User: The target is a bacterial DUF1330 domain-containing protein: MKAYVIGLIDVQDPDAYVKYAQNAPVTIAQYGGRYVIRNGAKHELEGPPPGERWVVLEFPSVEQAKRWFDSEEYQAIRPIRTNASTGKLFIIEGYDPPAA

The starting binder is a nanobody: QVQLQESGGGLVQPGGSLRLSCAASGFTSSDAIMSWVRQAPGEGREWVSSIDVESGNTYYADSVKGRFTIARDNVKNTLYLLMDSLKSDDTAVYYCARWELGGNFPSSWGQGTQVTVSS

Where do they meet?

Model: All structures and binding effects here come from computer modelling, not measurement. Numbering is sequential along each chain, without an antibody scheme.

The site is helical. Binder D31 in CDR1 and D52 and E54 in CDR2 form salt bridges with target K19. Framework W47 and CDR2's Y59 rest against target P79, while framework R45 and W109 meet target E72. CDR3 covers the target surface that includes N23, V26, T27, Q30, A76 and I77. Each candidate is built from and compared with the reference, the best design so far.

User: What do the CDR3 mutations W99L and G102S do?

Model: W99 lies against target E72 and A76, and G102's backbone hydrogen-bonds to target N23. The candidate is predicted to bind far more weakly, with no reliable pose. Altered packing or loop shape could be responsible, but the two mutations cannot be separated.

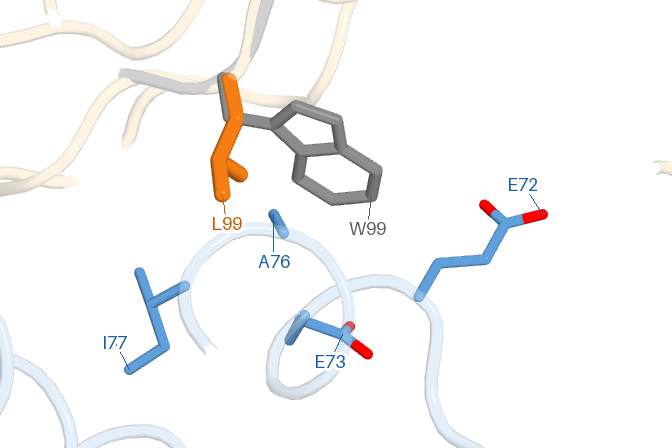
W99L on the reference pose near target E72 and A76, with the old side chain gray, the new orange and target residues blue. In every panel, a dashed line is a polar contact in that particular model; the text follows the consensus of the predictions, so the two can differ.

User: How about Y59T with W99V?

Model: Y59 covers target P79, I80 and N83, while W99 meets target E72 and A76. Predicted binding is much weaker, and no dependable pose emerges. Threonine may be too short to span tyrosine's patch, though its effect is not isolated.

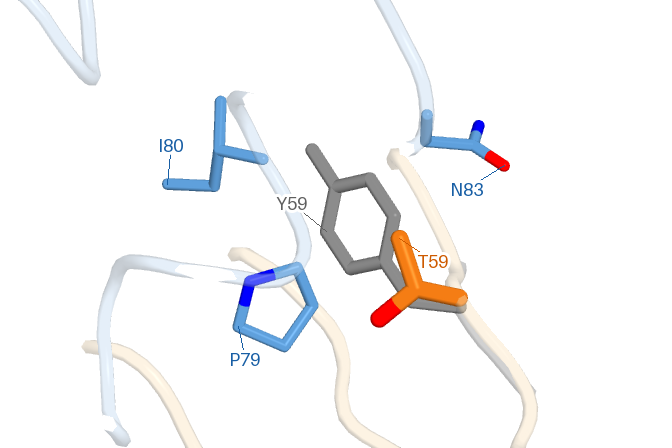
Y59T on the reference pose, beside target P79, I80 and N83.

User: And D31N with G103D?

Model: D31 pairs with target K19, and G103 in CDR3 grazes target V26. This candidate is predicted to bind more tightly and becomes the reference. N31 hydrogen-bonds to the lysine, and D103 still only grazes the valine. With two other binder acids at that lysine, a third may be dispensable, but the contacts do not explain the gain.

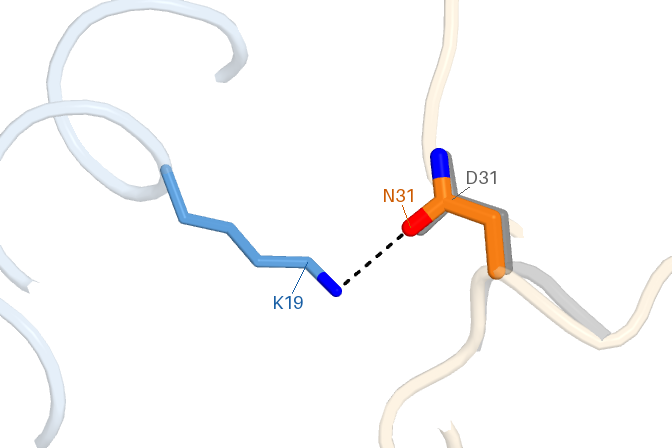
D31N beside target K19.

User: What happens with E54W and L101H?

Model: E54 forms a salt bridge with target K19, and CDR3's L101 rests on target N23. The pair is predicted to bind far more weakly and cannot be placed confidently. Replacing a charge with a bulky ring could hurt, as could making the leucine position polar.

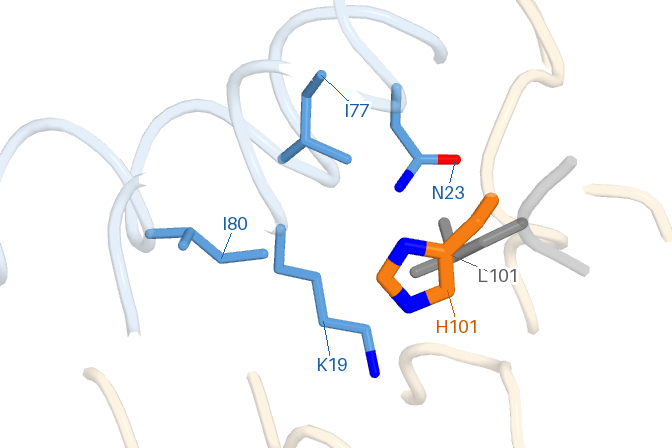
L101H on the reference pose, among target K19, N23, I77 and I80.

User: What about E54D and S107L?

Model: E54 reaches target K19, whereas S107 in CDR3 has no consistent partner. Much weaker binding is predicted, without a trustworthy pose. Aspartate keeps the charge but is one carbon shorter, so reach may matter. Alternatively, leucine may sit poorly near the target's acidic residues.

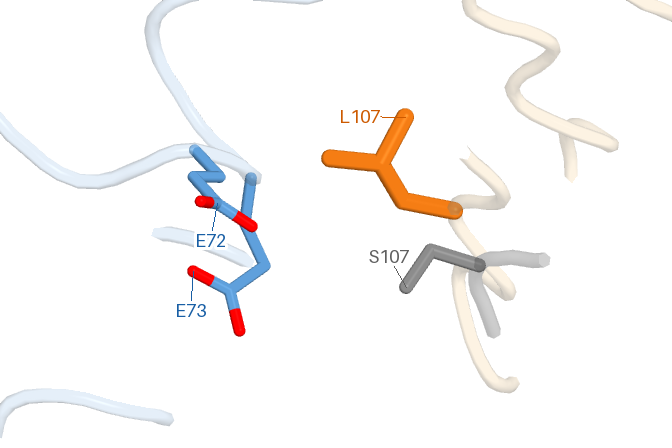
S107L near target E72 and E73.

User: How do Y59R and F105A fare?

Model: Y59 sits on target P79, I80 and N83, and CDR3's F105 contacts target N23, V26, T27, E73 and I77. This version is expected to bind far more weakly, and its placement is uncertain. Removing both rings probably sacrifices substantial packing.

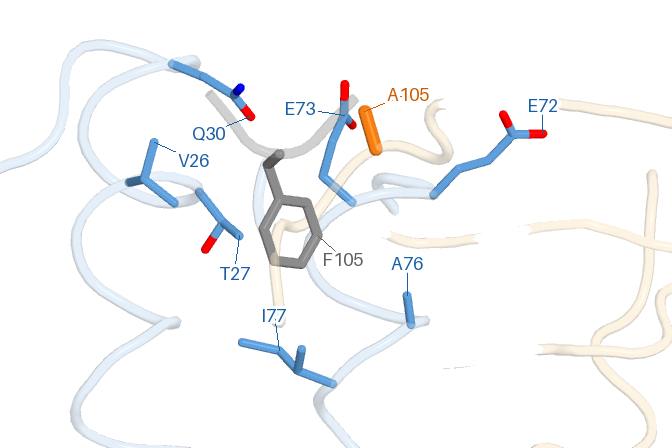
F105A on the reference pose, facing target V26, T27, E73 and I77.

User: And D103Y with N104S?

Model: D103 brushes target V26, and N104's backbone hydrogen-bonds to target Q30. Predicted binding is about the same, so the reference stays. Y103 remains peripheral and S104 keeps the bond, plausibly because a backbone contact can survive a side-chain swap.

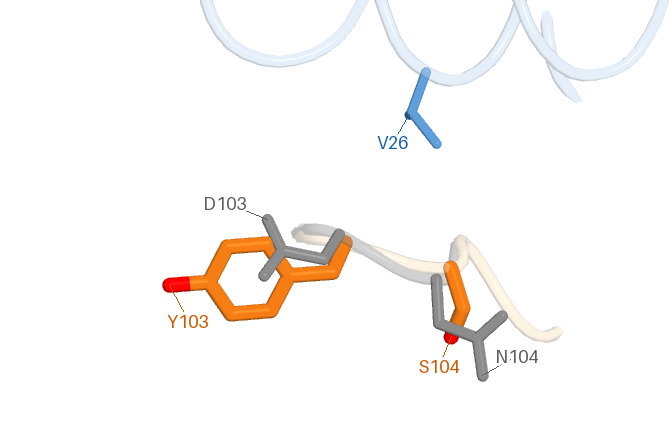
D103Y and N104S with target V26.

User: What comes of W99H and D103G?

Model: W99 leans on target E72 and A76, and D103 skims target V26. The candidate is predicted to bind about as tightly and is not kept. H99 retains only the alanine contact, and G103 still skims the valine, suggesting that tryptophan's full bulk is unnecessary.

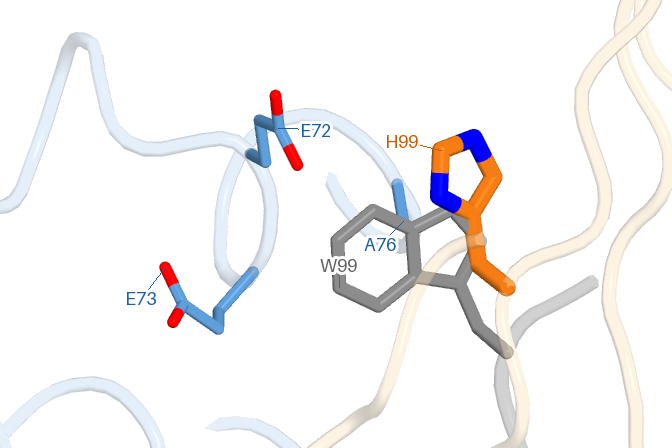
W99H beside target E72, E73 and A76.

User: What about W99Y with F105H?

Model: W99 touches target E72 and A76, while F105 spans target N23, V26, T27, E73 and I77. Binding is predicted to weaken sharply, leaving no convincing pose. The smaller, more polar histidine may suit the target's valine and isoleucine poorly, although W99Y could contribute.

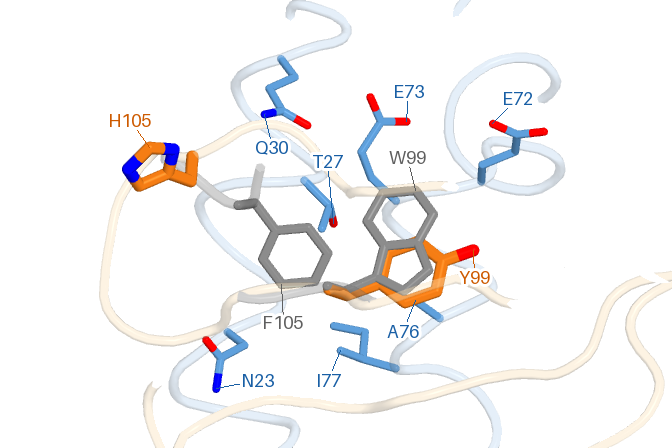
F105H and W99Y on the reference pose, near target T27, E72, A76 and I77.

User: How about L101F and G102S?

Model: Both original residues meet target N23, L101 by packing and G102 through a backbone hydrogen bond. Little changes in predicted binding, and the reference stands. F101 contacts target K19, N23 and I80, while binder I33 gains target I80 and binder F105 gains target A76. However, the backbone bonds to target N23 and Q30 disappear, so extra packing may offset lost hydrogen bonds.

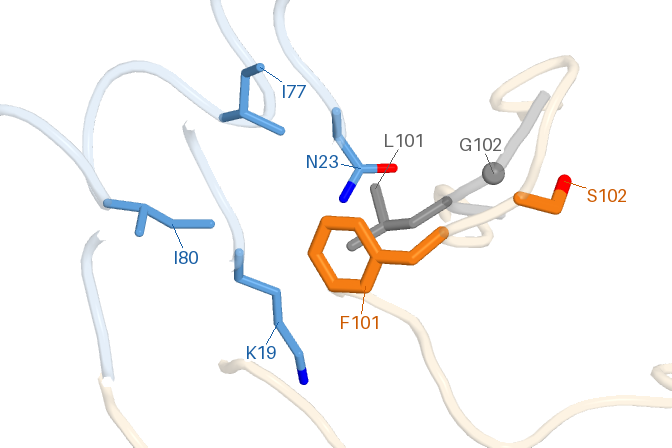
L101F and G102S among target K19, N23, I77 and I80.

User: And W99F with D103I?

Model: W99 rests against target E72 and A76, and D103 lightly touches target V26. Tighter binding is predicted, making this the reference. F99 keeps both contacts, and I103 brushes target V26 and Q30. A smaller ring or the removal of a charge may help, but such similar contacts leave the cause open.

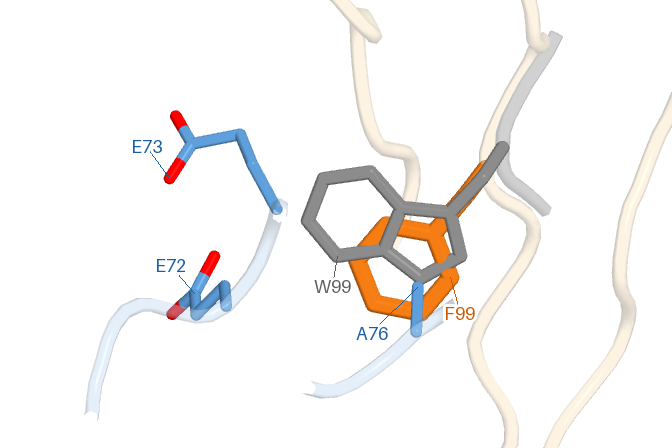
W99F beside target E72, E73 and A76.

User: What do Y59S and F105S do?

Model: Y59 covers the target patch around P79 and I80, and F105 the one around V26 and I77. The candidate is predicted to bind far more weakly, with no credible pose. Small, polar serines presumably cannot replace those broad nonpolar surfaces.

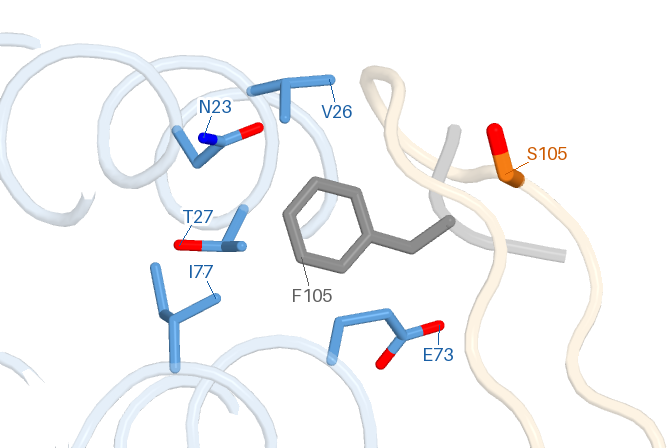
F105S on the reference pose, facing target N23, V26, T27, E73 and I77.

User: What about E54S and F99H?

Model: E54 pairs with target K19, and F99 contacts target E72 and A76. This one is predicted to bind more weakly. S54 offers the lysine a hydrogen bond in place of a salt bridge, and H99 packs only against the alanine, though binder W109 gains a hydrogen bond to target E72. The lost charge pairing is a plausible cause, but is not tested alone.

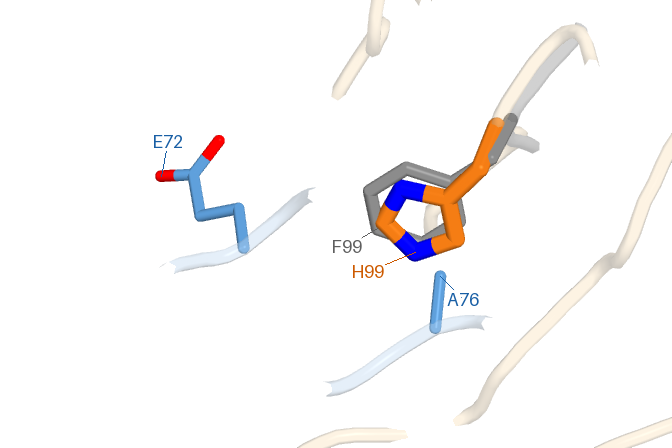
F99H beside target E72 and A76.

User: How do D52S and I103G fare?

Model: D52 makes a salt bridge with target K19, and I103 skims target V26 and Q30. Predicted binding is far weaker. The pose moves, S52 has no lasting contact, and G103's backbone hydrogen-bonds to target R38. Losing the salt bridge may release an anchor, and glycine may loosen the loop.

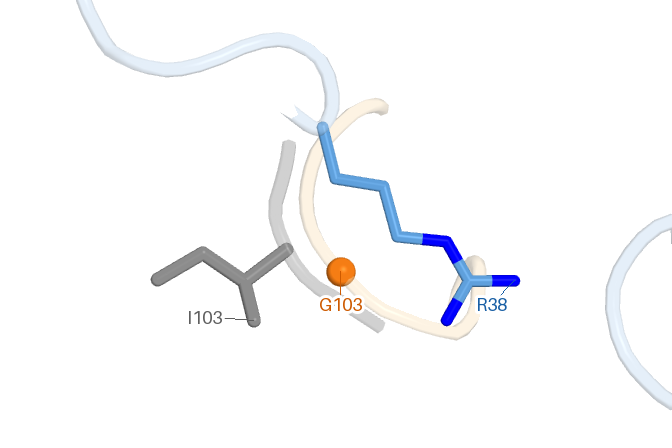
I103G near target R38, with the old binder laid onto the new pose.

User: And N31Y with F99V?

Model: In this reference N31 only grazes target K19, while F99 lies on target E72 and A76. The candidate is predicted to bind more tightly, so both mutations carry forward. Y31 packs against target K19 and N23 and hydrogen-bonds to the latter, while V99 keeps target A76. Binder L101 gains target I77, and binder W109 hydrogen-bonds to target E72. Tyrosine's reach probably helps, and valine may let its neighbours settle closer.

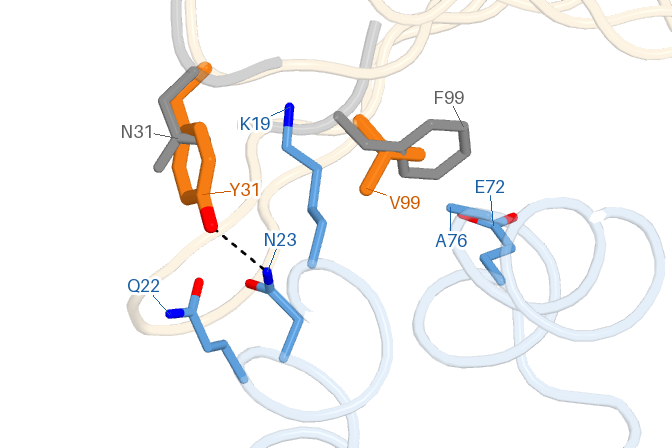
N31Y and F99V with target K19, N23, E72 and A76.

User: What happens with I33F and D52Q?

Model: I33 in CDR1 just reaches target A76 and I80, and D52 both packs and forms a salt bridge with target K19. The result is predicted to bind much more weakly, with no reliable placement. Glutamine removes the charge and phenylalanine may crowd the interface, so either could be responsible.

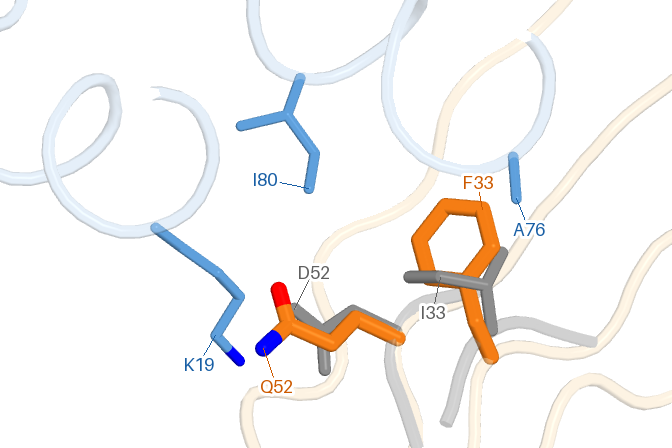
I33F and D52Q on the reference pose, near target K19, A76 and I80.

User: Which design is best overall?

Model: The one carrying D31Y, W99V and G103I relative to the start. It is predicted to bind far more tightly than the starting nanobody, with moderate confidence in the modelled interface.

Its sequence is: QVQLQESGGGLVQPGGSLRLSCAASGFTSSYAIMSWVRQAPGEGREWVSSIDVESGNTYYADSVKGRFTIARDNVKNTLYLLMDSLKSDDTAVYYCARVELGINFPSSWGQGTQVTVSS

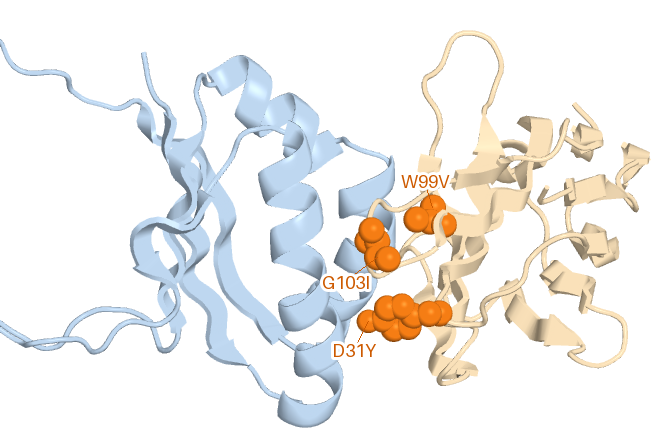
The final complex, with the target pale blue, the binder pale orange and side chains that differ from the start as orange spheres.

User: What does this target want from a binder?

Model: The predictions favor acidic D52 and E54 around target K19, with Y31 adding packing and a hydrogen bond at target N23. They also favor two aromatic anchors, Y59 on target P79, I80 and N83, and F105 on target N23, V26, T27 and E73. Binder position 101 suits a hydrophobic side chain, the backbone at 102 and 104 bonds to target N23 and Q30, and framework W47 and W109 support the interface at target P79 and E72.

Binder positions 99 and 103 allow more variety, with valine and isoleucine in the best combination. The predictions argue against neutralizing D52 or E54, shortening E54, or replacing the aromatic anchors with small or polar residues. Because the mutations come in pairs, these preferences for individual positions remain inferences.